Researcher: How does a nanobody grip a site where oily side chains on a helix lie among charged groups and polar loop backbone? The target is a PsbP C-terminal domain-containing protein from a Gracilibacteria bacterium.

Target: MQKIIVYLLASMLLLSSCGGNSENPAPKLSQGQPTLLSSGSGFEMYTPEKWSQEGEENLPTPYLGELVLSLRSPSKNYGFSHNLIILKKSLETLVNSSQYSIMNNRATKSKYIQYEKIDAYPIRFRDSDSSRVYIFDAKYNNQTPKLRFIQTAKVCGSDVYLLHFAISLNRSPDDYIKLLETFHCK

Starting nanobody: QVQLQESGGGLVQAGGSLRLSCAASGRTDSLNFMGWFRQAPGKEREFVTAIVVFVDNTNYADSVKGRFTISRDNAKNTAYLQMNSLKPEDTAVYYCAGTDSLGYSSVSDYDYWGQGTQVTVSS

Predicted structure:
Amino acid sequence: MQKIIVYLLASMLLLSSCGGNSENPAPKLSQGQPTLLSSGSGFEMYTPEKWSQEGEENLPTPYLGELVLSLRSPSKNYGFSHNLIILKKSLETLVNSSQYSIMNNRATKSKYIQYEKIDAYPIRFRDSDSSRVYIFDAKYNNQTPKLRFIQTAKVCGSDVYLLHFAISLNRSPDDYIKLLETFHCK
Amino acid sequence: QVQLQESGGGLVQAGGSLRLSCAASGRTDSLNFMGWFRQAPGKEREFVTAIVVFVDNTNYADSVKGRFTISRDNAKNTAYLQMNSLKPEDTAVYYCAGTDSLGYSSVSDYDYWGQGTQVTVSS
């Protein structure tokens, strides 16, 4: 009992230092869902606390770039978990985050099945950089259900990150966009 | 389905200038890049320059930087290549190309090609 309490208190202290800081605080989601600060090659971002790392072999083939984060929800919706995929690529042309997001949408939308654009608009990261988010419904392939995708891009120096949430069709994108906006270049 | 048609090639003396045009038609609103490649006799087709279709961001091969300028007229769906200070080694067939890819500098990045226009630079 006391040994567990001391361990939990030490863990809570470590969690408070891992749970963010005044410069990159945890986002406030609409239902108060807990988040944690996840990191990968050259970035940090707040993600849903209960989502777990998933290997590339358990998701549809990566699009264009190196897979640097792959998370899935513990719950299934029509046999498919909500997921976050982050791809990293070397930036070959001098464009900003919004321009790259537009280019990526043009390059990839035909690779989805039953692509239906829902919305696209500007978003702002905490470093004041701006990008364009695309929200669309589609299937990865004939073997996956139709999902809602929320996608954007973030340029970090000579690299660009492609950020992809896939969620159930009737779920609001708003909390997921708040999470995307916490993406931080390291 | 994008159709590309080049014009403006010809014979010019070294140090001279030429302006090439590439008119695009069809589903041009899906393109990310329009570009120019060239192929000299007995050589591989090589990258010359590209422009991002919806902004003025441009990329140049080192061999043409400072001498060639790519531009685009969005109302006419036309890309232009202004070639100044031409050298005999610029002699080639010049090809206009278009792609919706995220890459721009490789032949394999491009799905749409014009038929080519000859540029000959005499010494």
């Amino acid at each position: 009992m006391q040994k567990i309490i001391v361990y939990l208190l030490a863990s809570m202290l470590l969690l408070s230092s891992c749970g963010g800081n005044s410069e990159n605080p945890a986002p406030k989601l609409s239902q108060g869902q807990p988040t944690l600060l996840s990191s990968g090659s050259g970035f940090e971002m707040y993600t849903p606390e209960k989502w777990s790392q998933e290997g590339e072999e358990n998701l549809p083939t990566p699009y264009l770039g190196e897979l640097v984060l792959s998370l899935r929800s513990p719950s299934k919706n029509y046999g498919f978990s909500h997921n976050l995929i982050i791809l990293k690529k070397s930036l070959e042309t001098l464009v900003n985050s919004s321009q790259y997001s537009i280019m990526n949408n043009r390059a990839t939308k035909s690779k989805y099945i039953q692509y239906e654009k829902i919305d696209a608009y500007p978003i702002r990261f905490r470093d004041s950089d701006s990008s364009r988010v695309y929200i669309f419904d589609a299937k990865y392939n004939n073997q996956t259900p139709k999902l809602r995708f929320i996608q954007t891009a973030k340029v970090c120096g000579s690299d660009v990150y492609l950020l992809h949430f896939a969620i159930s069709l009737n779920r609001s994108p708003d909390d997921y966009i708040k999470l995307l906006e916490t993406f931080h270049c390291k | 389905q994008v159709q590309l048609q080049e014009s403006g090639g010809g014979l010019v003396q070294a140090g001279g200038s030429l302006r090439l045009s590439c008119a695009a038609s069809g589903r041009t609103d899906s393109l990310n890049f329009m570009g120019w490649f060239r192929q000299a006799p007995g050589k591989e087709r090589e990258f010359v320059t590209a422009i991002v279709v919806f902004v003025d961001n441009t990329n140049y091969a080192d061999s043409v930087k400072g001498r060639f300028t790519i531009s685009r007229d969005n109302a006419k769906n036309t890309a232009y290549l202004q070639m100044n200070s031409l050298k005999p080694e610029d002699t080639a067939v010049y090809y206009c190309a278009g792609t919706d890819s995220l890459g721009y500098s490789s032949v394999s990045d491009y799905d749409y090609w014009g038929q080519g226009t000859q540029v000959t630079v005499s010494s």

Modeller: All structures and outcomes here are computed predictions, untested by experiment. Numbering runs sequentially along each chain, without an antibody scheme. Mutations are always in the binder, and each variant is compared with the template, the best design so far.

Researcher: Might p.Asn32His, in CDR1, be expected to bind more poorly?

Modeller: Yes, far poorer binding is expected. Asn32 hydrogen-bonds to the target's Met103 backbone and rests against Met103 and Arg106. Histidine yields no reliable pose, perhaps because its ring cannot fit where the amide does.

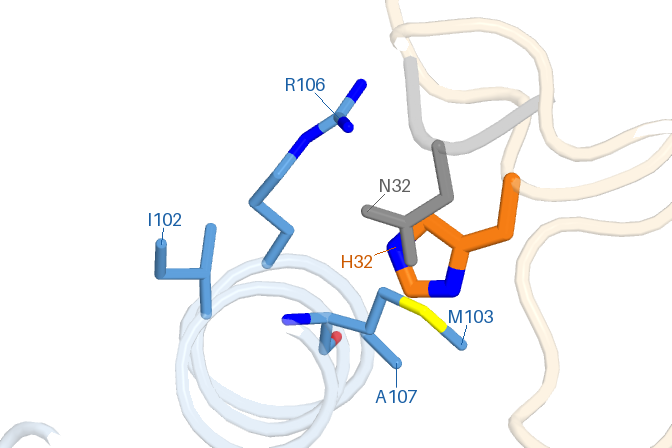
p.Asn32His beside target Met103 and Arg106, with the old side chain gray, the new orange and target residues blue. These views use one predicted model apiece and draw its polar contacts as dashes; the description keeps to bonds found in a majority of the models.

Researcher: Is it correct that p.Tyr104Phe, in CDR3, outperforms the template?

Modeller: Correct, it is predicted to, and it becomes the template. Tyrosine touches target Glu92 and Thr93 and hydrogen-bonds to the Glu92 backbone. Phenylalanine keeps only the Glu92 packing, suggesting the hydroxyl is dispensable.

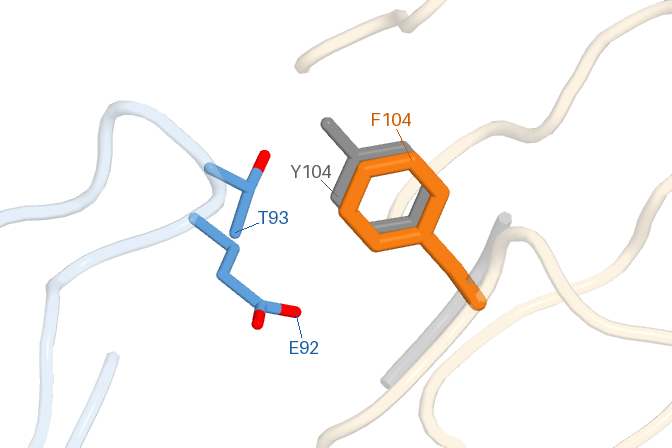
p.Tyr104Phe beside target Glu92 and Thr93.

Researcher: Does p.Val53Thr, in CDR2, leave affinity intact?

Modeller: Predicted affinity actually increases, so threonine is kept. Both residues only graze target Arg106, so the contacts don't explain the gain.

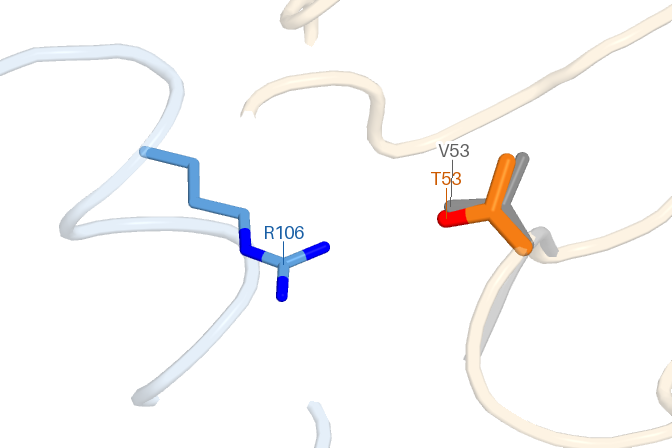
p.Val53Thr near target Arg106.

Researcher: Does p.Leu102Asn, in CDR3, make the binder less effective?

Modeller: Yes, far less, by prediction. Leucine nestles against Tyr100, Met103, Asn104 and Ala107 on the target's helix. Asparagine gives no dependable pose and is probably too polar for that patch.

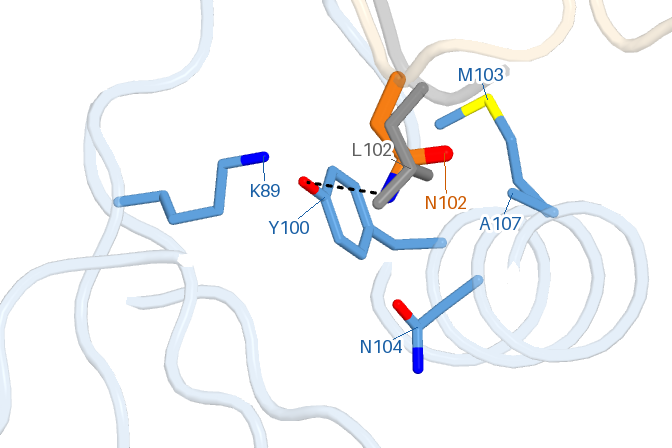
p.Leu102Asn among target Tyr100, Met103, Asn104 and Ala107.

Researcher: Might p.Leu102Arg bind more poorly than the template?

Modeller: Yes, much poorer binding is expected. The variant cannot be placed with confidence; a long, charged side chain seems a poor substitute for leucine's compact hydrophobic packing.

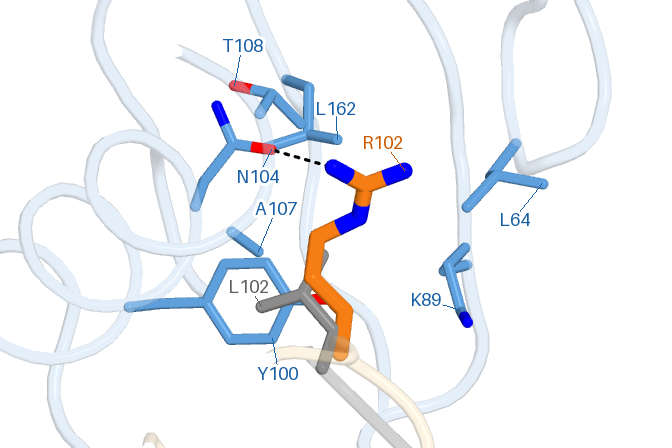
p.Leu102Arg with target Lys89, Tyr100, Asn104 and Ala107.

Researcher: Is it correct that p.Phe33Leu, in CDR1, outperforms the template?

Modeller: Incorrect; it is predicted to underperform badly. Phenylalanine lies against target Met103, whereas leucine holds no lasting contact, perhaps lacking the reach. New hydrogen bonds elsewhere, to target Arg106 and Gln99, do not compensate.

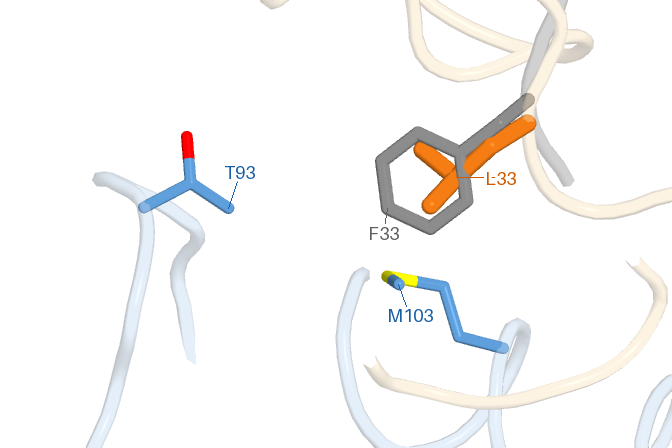
p.Phe33Leu beside target Thr93 and Met103.

Researcher: Does p.Asn32Arg leave affinity intact?

Modeller: No, predicted affinity drops sharply, and no trustworthy pose emerges. Like histidine, arginine may be too bulky where asparagine meets the target's Met103 backbone.

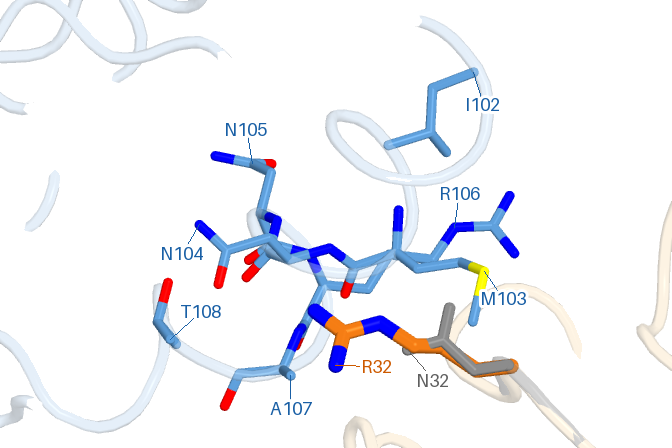
p.Asn32Arg laid onto the template's pose, near target Met103 and Arg106.

Researcher: Does p.Leu102Ala render the binder less effective?

Modeller: Yes, modelled binding is far weaker, with no settled pose. Alanine is nonpolar but presumably too short to cover leucine's patch on the helix, so size appears to matter too.

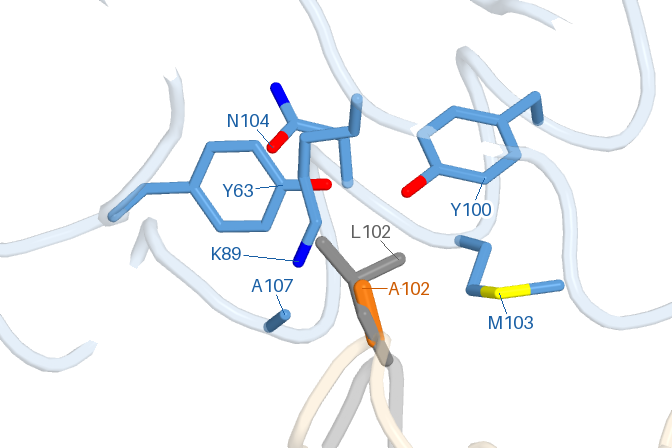
p.Leu102Ala with target Tyr100, Met103, Asn104 and Ala107.

Researcher: Might p.Asn57Val, in CDR2, bind more poorly?

Modeller: No, it is expected to bind better and is carried forward. Asparagine hydrogen-bonds to the target's Leu94 backbone and touches Val95; valine lies along Thr93, Leu94 and Val95. That broader packing apparently outweighs losing both this bond and the one from binder Asn59 to target Thr93.

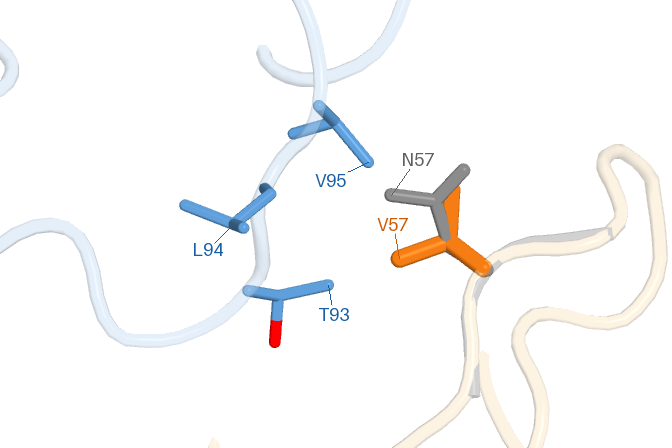
p.Asn57Val along target Thr93, Leu94 and Val95.

Researcher: Is it correct that combining p.Asn32His, p.Phe33Leu, p.Phe54Glu and p.Asp100Asn, across all three CDRs, beats the template?

Modeller: Incorrect; predicted binding is far worse. His32 loses the backbone bond to target Met103, and Leu33 makes no stable contact. Glu54 forms a salt bridge with target Arg106 but gives up phenylalanine's packing against Gln99, Ile102 and Met103, while Asn100 stays peripheral. Blame cannot be apportioned, though the first two mutations each do harm alone.

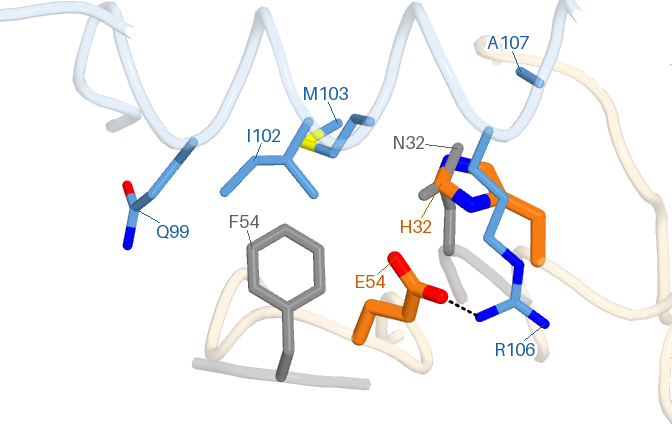
p.Phe54Glu and p.Asn32His with target Gln99, Ile102, Met103, Arg106 and Ala107.

Researcher: Does p.Val55Asn, in CDR2, preserve affinity?

Modeller: No, computed affinity falls steeply. Packing against target Gln99 gives way to hydrogen bonds with Gln99 and the Leu94 backbone. Binder Asn59 regains its bond, but Val57 loses target Val95. The new bonds may not repay the lost packing in this template.

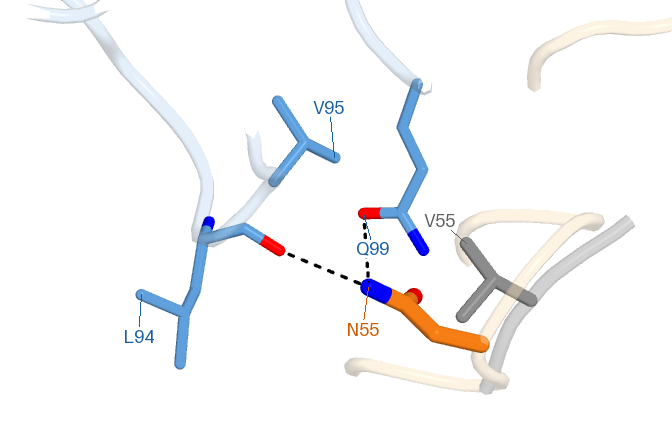
p.Val55Asn beside target Leu94, Val95 and Gln99.

Researcher: Does p.Ser105Lys, in CDR3, make the binder less effective?

Modeller: No, it is predicted to be about equally effective. Neither residue steadily engages the target, and the template keeps serine.

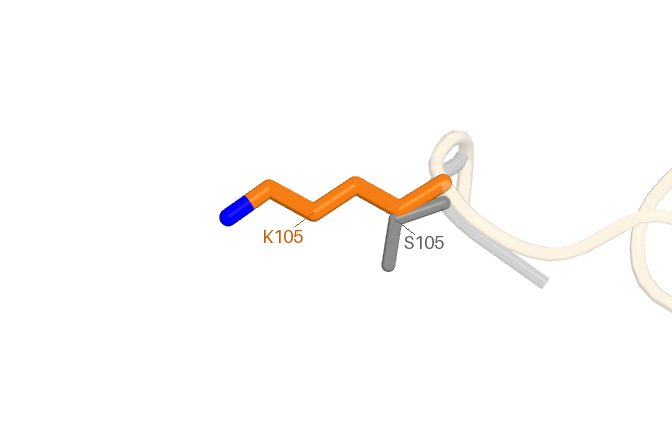
p.Ser105Lys, with no target residue close enough to draw.

Researcher: Might p.Gly103Ser, in the same loop, bind more poorly?

Modeller: No, similar binding is expected. Glycine has no persistent contact and serine merely brushes target Glu92. Glycine stays.

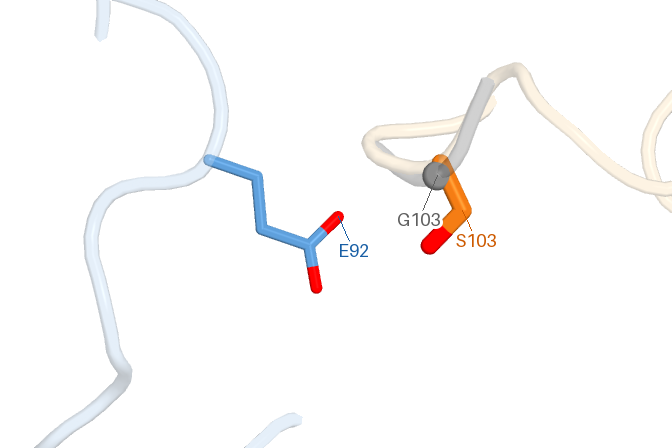
p.Gly103Ser near target Glu92.

Researcher: Is it correct that p.Phe54Met, p.Asp100Trp, p.Ser101Gly and p.Leu102Ile together outperform the template?

Modeller: Incorrect; they are predicted to fall far short. Met54 keeps its helix contacts except target Arg106, Ile102 retains leucine's partners, and binder positions 100 and 101 remain marginal. Binder Val57 loses target Val95 while Asn59 regains its bond. These modest shifts don't explain so large a drop or single out a mutation.

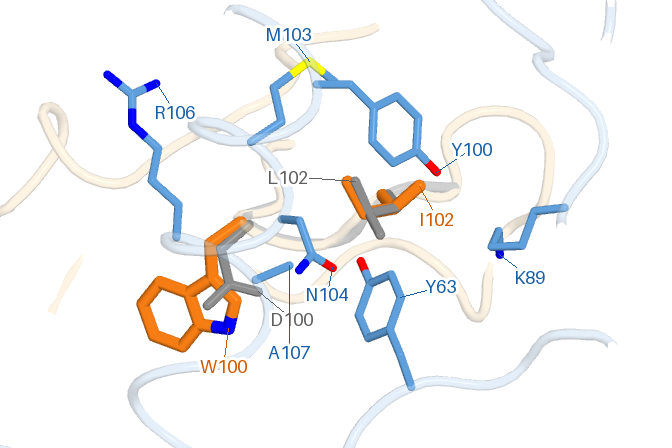
p.Leu102Ile and p.Asp100Trp with target Tyr100, Met103, Asn104, Arg106 and Ala107.

Researcher: Do p.Phe54Val and p.Val55Asn, with p.Thr99Ala and p.Asp100Val in CDR3, leave affinity intact?

Modeller: Predicted affinity actually rises, and all four enter the template. Val54 lets go of target Arg106 but still covers Gln99, Ile102 and Met103. Asn55 hydrogen-bonds to the target's Leu94 backbone and Gln99, this time keeping the Gln99 packing. Binder position 99 still makes no steady contact, and 100 only skims the helix.

Elsewhere, binder Val52 gains target Thr93 and Met103, and Asn59 bonds to Thr93 again, while binder Phe33, Val57 and Leu102 lose target Thr93, Val95 and Ala107, respectively. Since p.Val55Asn alone is harmful, context evidently matters. A smaller neighbour at 54 might let it settle, but no single mutation can be credited.

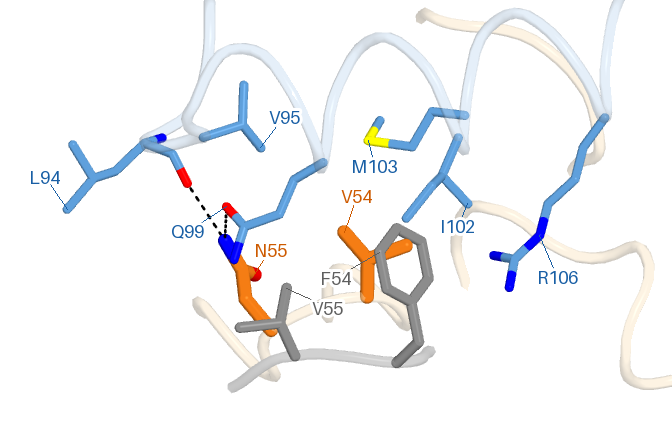
p.Phe54Val and p.Val55Asn with target Leu94, Gln99, Ile102 and Met103.

Researcher: Do p.Asp29Phe, p.Thr53Ala, p.Val54Pro and p.Leu102Arg, spanning the three CDRs, render the binder less effective?

Modeller: Yes, far less in the prediction, with no credible pose. In the template, Asp29's backbone and Thr53 hydrogen-bond to target Arg106, while Val54 and Leu102 press against the helix. Arginine at 102 is damaging alone and may suffice; the other effects cannot be separated.

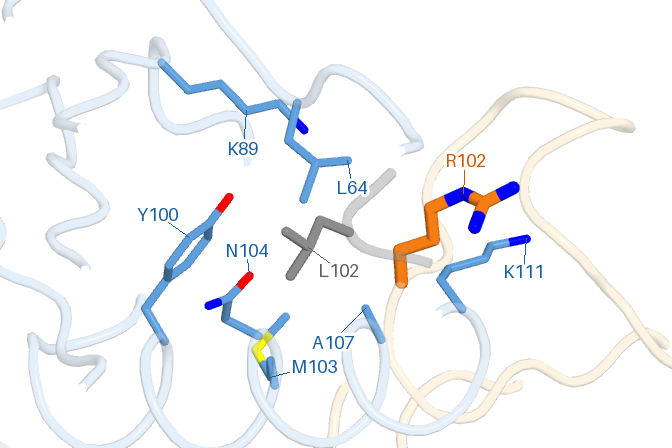
p.Leu102Arg, with the variant laid onto the template's pose, near target Tyr100, Met103 and Asn104.

Researcher: Might p.Asn55His bind more poorly?

Modeller: Yes, poorer binding is expected, so asparagine stays. Histidine keeps the bond to the target's Leu94 backbone and touches Val95 and Gln99, but loses the Gln99 hydrogen bond. Binder Val57 and Phe104 also lose target Leu94 and Thr93, respectively, although Leu102 regains Ala107. The larger ring may shift the fit.

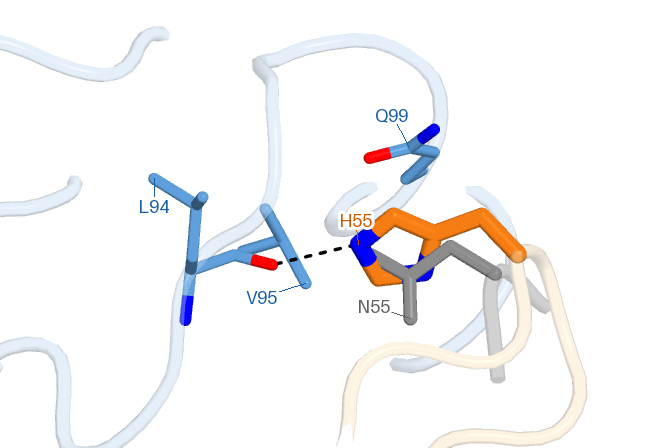
p.Asn55His beside target Leu94, Val95 and Gln99.

Researcher: Which design is best overall?

Modeller: The one carrying p.Val53Thr, p.Phe54Val, p.Val55Asn, p.Asn57Val, p.Thr99Ala, p.Asp100Val and p.Tyr104Phe. It is predicted to bind far better than the start, with a confidently modelled interface.

Its sequence: QVQLQESGGGLVQAGGSLRLSCAASGRTDSLNFMGWFRQAPGKEREFVTAIVTVNDVTNYADSVKGRFTISRDNAKNTAYLQMNSLKPEDTAVYYCAGAVSLGFSSVSDYDYWGQGTQVTVSS

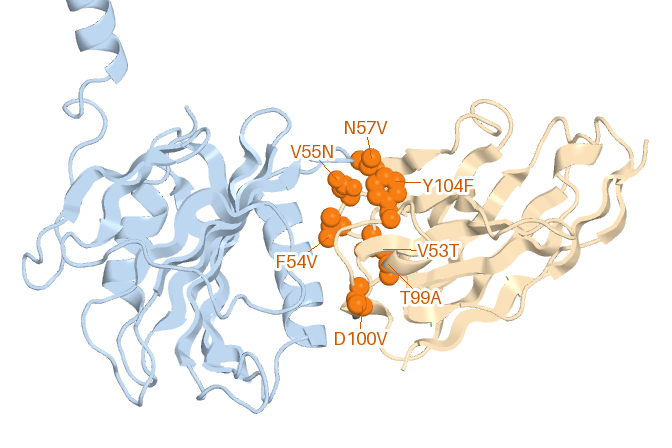
The whole complex, target pale blue and binder pale orange, with side chains that differ from the start as orange spheres.

Researcher: What does this target want from a binder?

Modeller: The predictions favor well-fitted hydrophobic cover around target Met103, from binder Phe33, Val52, Val54 and Leu102. Compact polar groups border it: Asn32 bonds to the target's Met103 backbone, while Thr53 and the backbones of Asp29 and Leu31 hold target Arg106. Along the target's loop from Glu92 to Leu94, they favor nonpolar Val57 and Phe104, with hydrogen bonds from Asn59 and Asn55, the latter favored only alongside its companion mutations.

They argue against bulkier residues at binder position 32, losing the ring at 33, and polar, charged or tiny side chains at 102. The changes tried at 103 and 105 offer little, and extra hydrogen bonds or a salt bridge are no assurance of better predicted binding when packing is lost.